A leucine in a loop beside a run of strands marked one edge of the binding site on the target, a PepSY domain-containing protein from Paenibacillus. Everything said here about structures and binding came from computed predictions, with nothing measured.

Target sequence: MKKIYLILLMAVSITVIYQLHKPTIREDKAILKAKEYVNVINEKKSTGFHINRVTYCLLDNDTVWNRIIGSRQWTVMVDGVSVEINAYTGEFVRMIFPLDGVITELPK

Starting 82-residue minibinder: SAEYERRAAAFLADLEAANPSPAETLARVRRFLEAEGFSEEKIEGALRKTRHALKYVRKNGLSMADLVSILSEVFLGKRLPQ

Predicted starting complex, target first:
Amino acid sequence: MKKIYLILLMAVSITVIYQLHKPTIREDKAILKAKEYVNVINEKKSTGFHINRVTYCLLDNDTVWNRIIGSRQWTVMVDGVSVEINAYTGEFVRMIFPLDGVITELPK
Amino acid sequence: SAEYERRAAAFLADLEAANPSPAETLARVRRFLEAEGFSEEKIEGALRKTRHALKYVRKNGLSMADLVSILSEVFLGKRLPQ
Repeated sequence: MKKIYLILLMAVSITVIYQLHKPTIREDKAILKAKEYVNVINEKKSTGFHINRVTYCLLDNDTVWNRIIGSRQWTVMVDGVSVEINAYTGEFVRMIFPLDGVITELPK
Repeated sequence: SAEYERRAAAFLADLEAANPSPAETLARVRRFLEAEGFSEEKIEGALRKTRHALKYVRKNGLSMADLVSILSEVFLGKRLPQ
């Protein structure tokens, strides 16, 4: 009985320590990925959004809890388009257009 | 339209001058977009962008003028020529 609780506590502790030290992609890569995703929209939707100006780049949800559960994201605003990117993998999460719709999947 | 752009610019100027709290900023943005007749989906998207802009401004010690500059891209975002 006590032995199994000790093993579980140790496993949880190791997991927490691992998650706290898990690296995120760097800001410059997040910006590159954001521009890449906007460019996919321009290609598939013929929208003509520019990708020259980065208004801001924010590492969002950077709290101890969110580091443990792995929920941190980069939010990059590129010429008025907001792109949300998984902070660990660089995968697309969400794109929000100026006073327009939100997409959660890139078009194929 | 030119009329919407005028109202949006006036709203942002009033927002900058009032320099309200983050919570009041979000409330003002919601009220403006509701009054302009935007759908709930568009309003929620704009509020999400506003929350992120507020976090960015606070993190970097920036001013309400910087927030308004960011929000002008949200409210007056134009499709630029290709």

Initially, binder Leu33, Phe38 and Lys42 gathered around that leucine, target Leu99, while the binder's third and fourth helices lay against the strands. Each variant carried binder replacements made in the incumbent, the best design so far, and was compared with it.

The replacement p.Glu73Ile, in helix 4, was predicted to strengthen binding. The glutamate had hydrogen-bonded to target Thr55 and the Gly80 backbone. Isoleucine instead rested against Thr55 and Met77, and binder Val74 also reached that methionine, suggesting that nonpolar contact repaid the lost bonds. This variant became the incumbent.

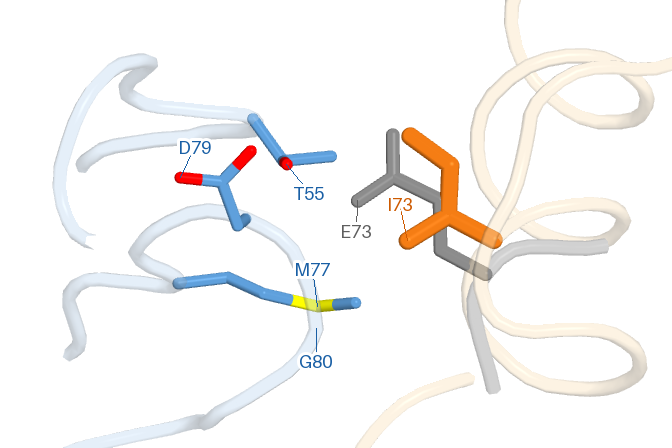
The p.Glu73Ile replacement near target Thr55, Met77 and Gly80, with the old side chain gray, the new one orange and target residues blue. Here and below, any dashes link polar atoms that lie close in one sampled model; the text counts only contacts that most of the models share.

Combining p.Ile73Glu, p.Lys78Pro and p.Arg79Asn made the binder more likely to bind, by the model. In the binder's terminal loop, Lys78 had lacked a steady partner and Arg79 had sat near the like-charged target Arg53. Now Pro78 touched target His50 and Asp79, while Asn79 nestled among target Phe49, His50, Val81 and Pro98, hydrogen-bonding to the His50 and Asp79 backbones. Restored Glu73 traded its nonpolar contacts for a salt bridge to target Arg53. Loop anchoring plausibly helped, though no replacement was isolated. All three were carried forward.

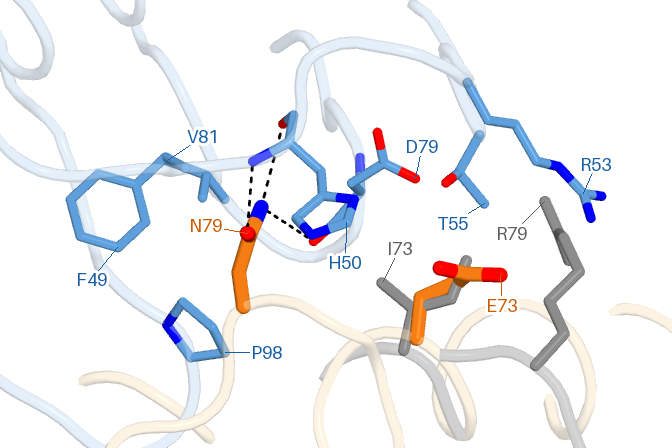
The p.Arg79Asn and p.Ile73Glu replacements near target Phe49, His50, Arg53 and Asp79, with the old binder laid onto the new pose.

With p.Glu16Ala, predicted binding was essentially unchanged. Neither side chain at this helix 1 position made steady contact with the target, and the incumbent stayed.

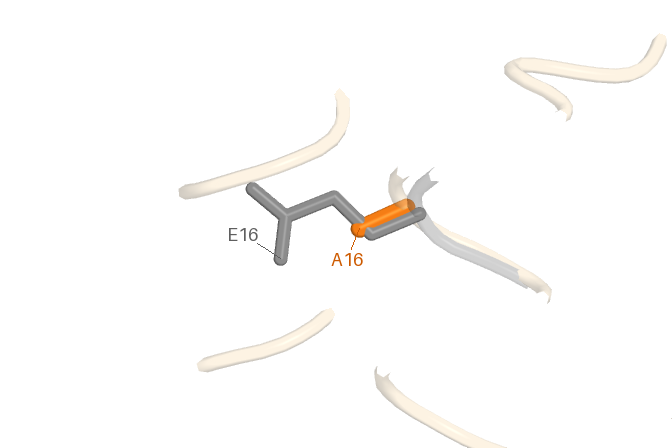
The p.Glu16Ala replacement, with no target residue close enough to draw.

The p.Asn79Gln variant was far less likely to bind, by the model, and was dropped. Glutamine lost the asparagine's backbone hydrogen bonds and surrounding contacts, touching target Asp100 instead. One extra methylene apparently put the amide out of register.

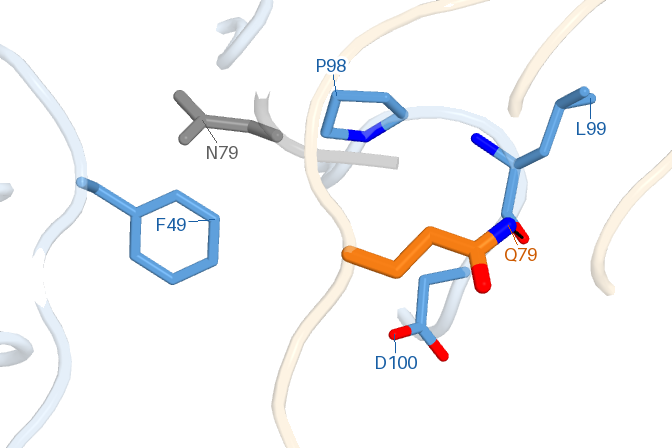
The p.Asn79Gln replacement near target Phe49, Pro98 and Asp100, with the old binder laid onto the new pose.

Together, p.Lys42Phe, p.Glu73Arg and p.Val74Ala were predicted to weaken binding and were not kept. Binder Phe42 still met target Leu99 and Asp100, and Ala74 still met Met77. Arg73 switched the salt bridge to target Asp79 but lay near the like-charged Arg53. Binder Leu33 and Phe75 left target Leu99, so looser nonpolar packing may have contributed.

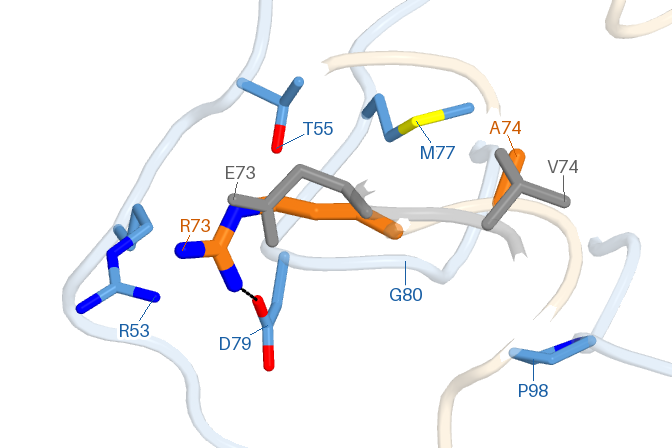
The p.Glu73Arg and p.Val74Ala replacements near target Arg53, Met77 and Asp79.

For p.Pro78Tyr with p.Pro81Lys, the model predicted much weaker binding. Binder Pro78 had touched target His50 and Asp79, and Pro81 had touched Asp100; neither newcomer found a steady partner. Proline restricts the backbone, so the loop may have lost a useful shape. Both prolines were retained.

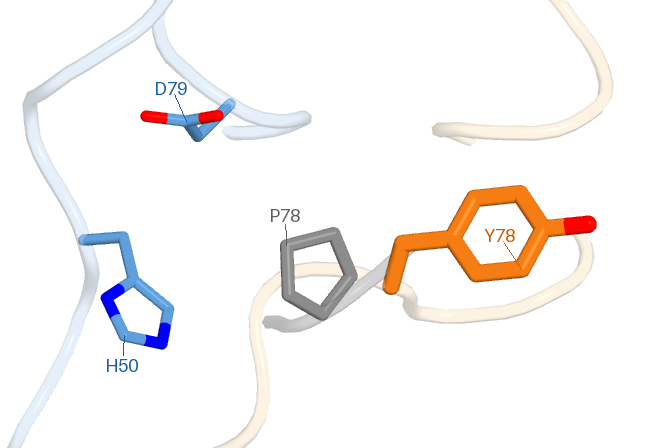
The p.Pro78Tyr replacement beside target His50 and Asp79.

The replacement p.Ile70Tyr left the binder about as likely to bind, by the model. Like isoleucine, the helix 4 tyrosine lay against target Thr55 and Tyr56. Helix 3 gained contacts with target Tyr56 without evident benefit, and the incumbent stood.

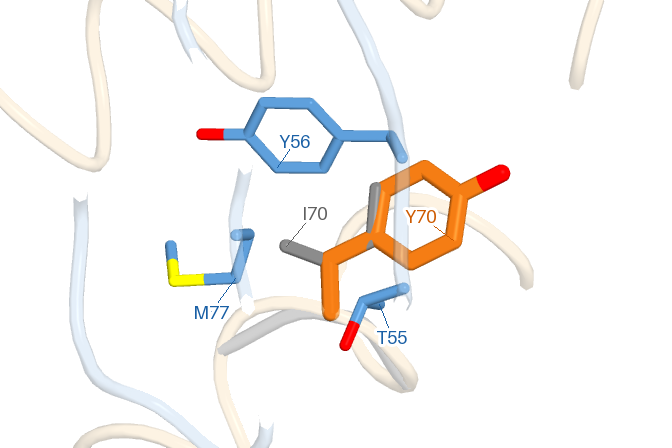
The p.Ile70Tyr replacement beside target Thr55, Tyr56 and Met77.

Introducing p.Asn79Pro was predicted to weaken binding sharply. Proline, which has no hydrogen-bond donor, kept none of the asparagine's contacts, and binder Val74 and Phe75 parted from target Met77 and Leu99, respectively. The variant was discarded.

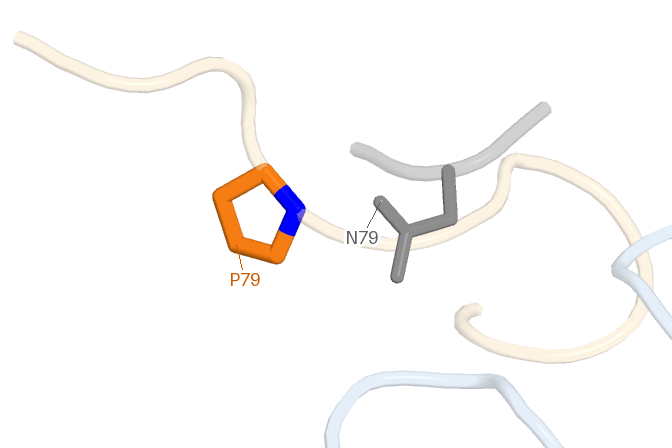
The p.Asn79Pro replacement, with the old binder laid onto the new pose and no target residue close enough to draw.

Pairing p.Lys49Trp with p.Pro78Gln made binding far less likely, by the model. Lys49, in helix 3, had hydrogen-bonded to the backbones of target Gly80, Ile96 and Phe97. Tryptophan kept contact with target Met77 and Ile96 but bonded to Tyr56 and Pro98 instead, while Gln78 lost the proline's contacts. Either the bulky ring or a looser loop could have been responsible, and neither replacement was kept.

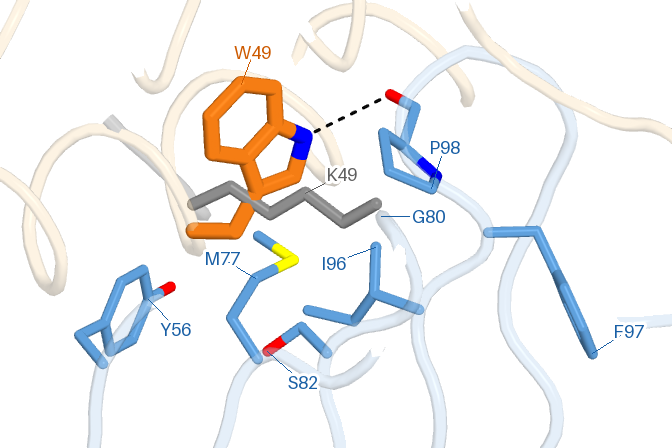
The p.Lys49Trp replacement among target Tyr56, Met77, Ile96 and Pro98.

The combination of p.Arg48Tyr, p.Ala53Ile and p.Asn79Trp was much less likely to bind, by the model, and was set aside. It removed binder Arg48, which had salt-bridged to target Glu84, enlarged a residue that had only grazed target Tyr56, and replaced the anchoring asparagine. The complex could not be placed reliably, so no new contacts could explain the result.

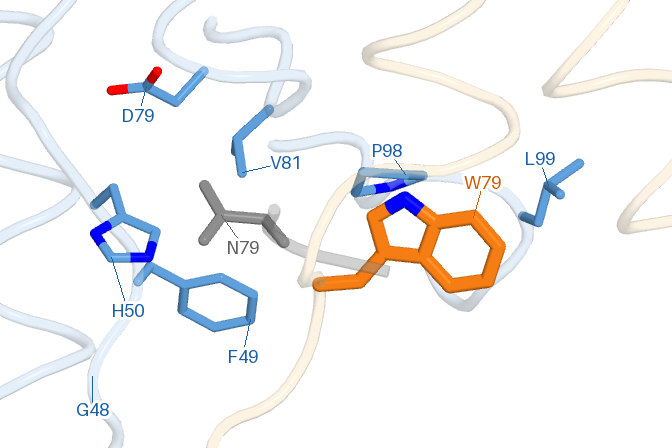
The p.Asn79Trp replacement with target Phe49, His50, Asp79 and Pro98.

On its own, p.Val74Arg was predicted to weaken binding greatly. Valine had sat against target Met77, whereas arginine merely brushed target His50, Asp79, Gly80 and Pro98. A long, charged side chain seemed ill suited to this nonpolar spot, and valine remained.

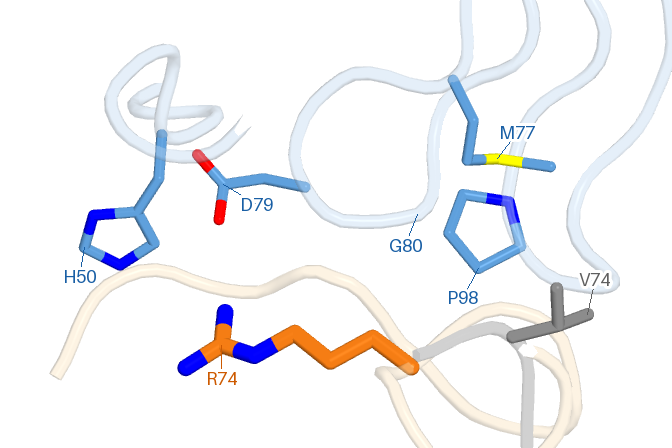
The p.Val74Arg replacement near target His50, Met77, Asp79 and Pro98.

A large predicted loss of binding followed p.Phe38Leu with p.Asn79Phe. Binder Leu38 preserved the contact with target Leu99, although Leu33 lost its own. Phe79 made no steady contact and had no side-chain amide to offer, making it the likelier cause given the earlier single replacements there. The incumbent was unchanged.

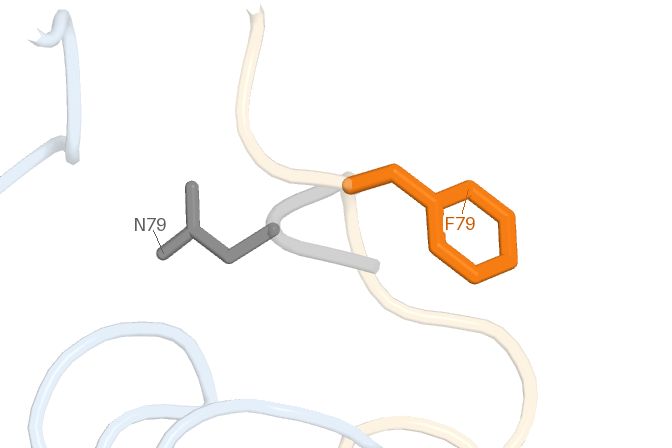
The p.Asn79Phe replacement, with the old binder laid onto the new pose and no target residue close enough to draw.

In helix 3, p.Gly45Met with p.Arg48Trp left the binder far less likely to bind, by the model. Glycine had skimmed target Ile96, whereas methionine reached Val102. Tryptophan spread over target Thr75, Ser82, Glu84 and Ile96 but forfeited the Glu84 salt bridge, and binder Leu33 and Lys42 left target Leu99. The added bulk apparently did not offset these losses, and the pair was dropped.

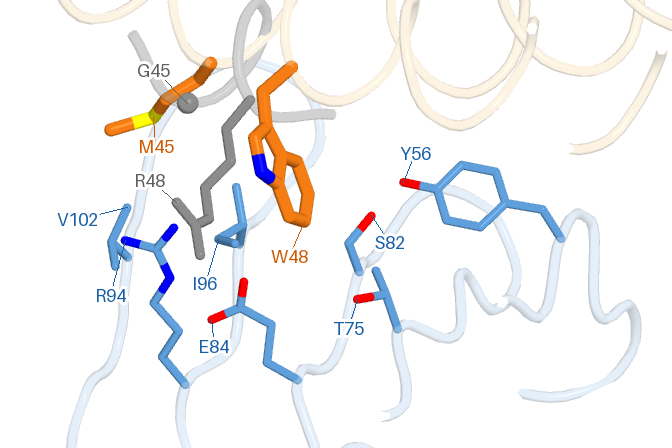
The p.Arg48Trp and p.Gly45Met replacements near target Glu84, Ile96 and Val102.

The pair p.Glu73Arg and p.Pro81Glu made little difference to predicted binding and was not adopted. Binder Arg73 again paired with target Asp79 rather than Arg53. Glu81 lost the proline's contact with target Asp100, while binder Gln82 reached target Gly48. This hinted that the earlier setbacks involving positions 73 and 81 owed more to the accompanying replacements.

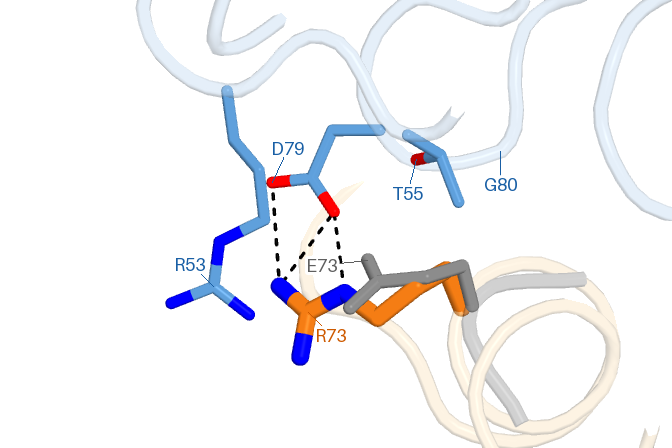
The p.Glu73Arg replacement near target Arg53, Thr55 and Asp79.

Jointly, p.Arg48Met, p.Lys49Tyr and p.Asn79Thr were predicted to weaken binding severely. Binder Met48 touched target Arg94 and Ile96 but could not salt-bridge to Glu84. Tyr49 lay against target Tyr56, Met77 and Pro98 without the lysine's hydrogen bonds, and Thr79 left the asparagine's niche for target Asp100. Each gave up a polar link, so the loss could not be apportioned. None was retained.

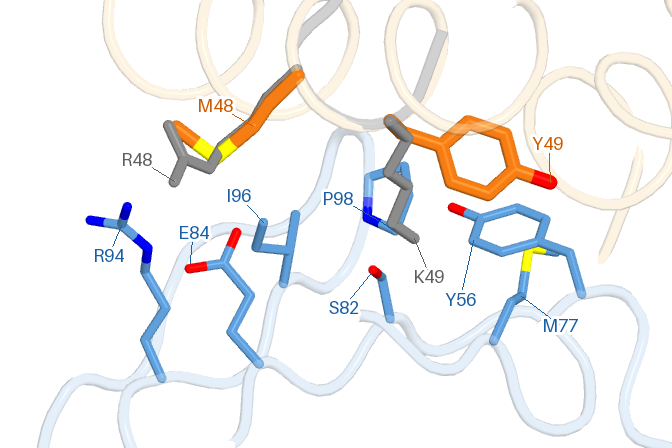
The p.Lys49Tyr and p.Arg48Met replacements near target Tyr56, Met77, Glu84 and Ile96.

With p.Lys49Gln and p.Ala53Val, the binder was more likely to bind, by the model. Glutamine kept the hydrogen bond to the target Gly80 backbone, gave up those to Ile96 and Phe97, and added one to Ser82. Valine pressed against target Tyr56, which alanine had scarcely reached. A neutral amide and a modestly larger nonpolar group plausibly fitted these strands better, though their effects were not separated. Both were kept.

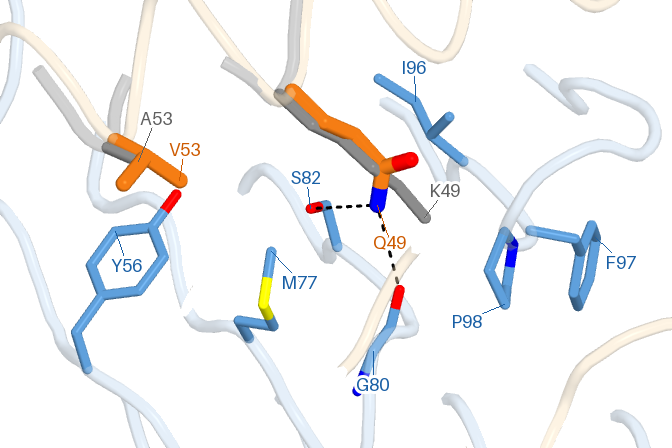
The p.Lys49Gln and p.Ala53Val replacements near target Tyr56, Gly80, Ser82 and Ile96.

That variant was the best overall, carrying p.Lys49Gln, p.Ala53Val, p.Lys78Pro and p.Arg79Asn. By the model it was far more likely to bind than the starting design, and its interface was predicted with confidence.

Final sequence: SAEYERRAAAFLADLEAANPSPAETLARVRRFLEAEGFSEEKIEGALRQTRHVLKYVRKNGLSMADLVSILSEVFLGPNLPQ

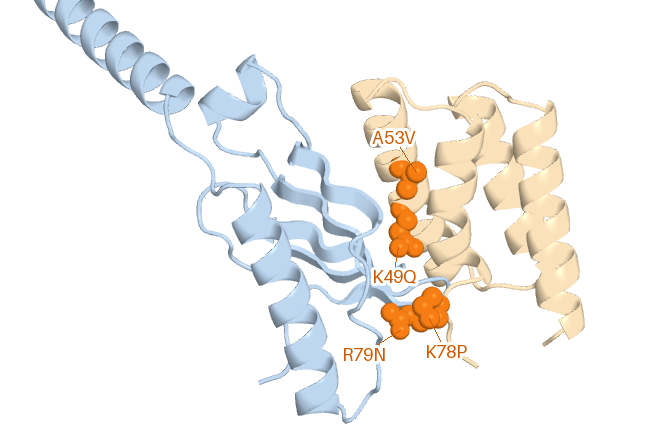
The final complex, with the target pale blue, the binder pale orange and side chains that differ from the start as orange spheres.

The predictions favored a binder loop anchored by asparagine at position 79, hydrogen-bonded to the backbones of target His50 and Asp79, with proline beside it at 78. Along the strands they favored binder Gln49 against target Gly80 and Ser82, and compact nonpolar residues at binder positions 53 and 74 against target Tyr56 and Met77. The best design also kept salt bridges from binder Arg48 to target Glu84 and from Lys55 to target Asp60, and covered target Leu99 with binder Leu33, Phe38 and Phe75. Binder positions 16, 70, 73 and 81 appeared more tolerant. The predictions argued against every tested substitute for binder Asn79, even glutamine, and against arginine at 74. Less directly, since these changes came only in combinations, they disfavored replacing binder Pro78 or trading the polar links at positions 48 and 49 for aromatic bulk.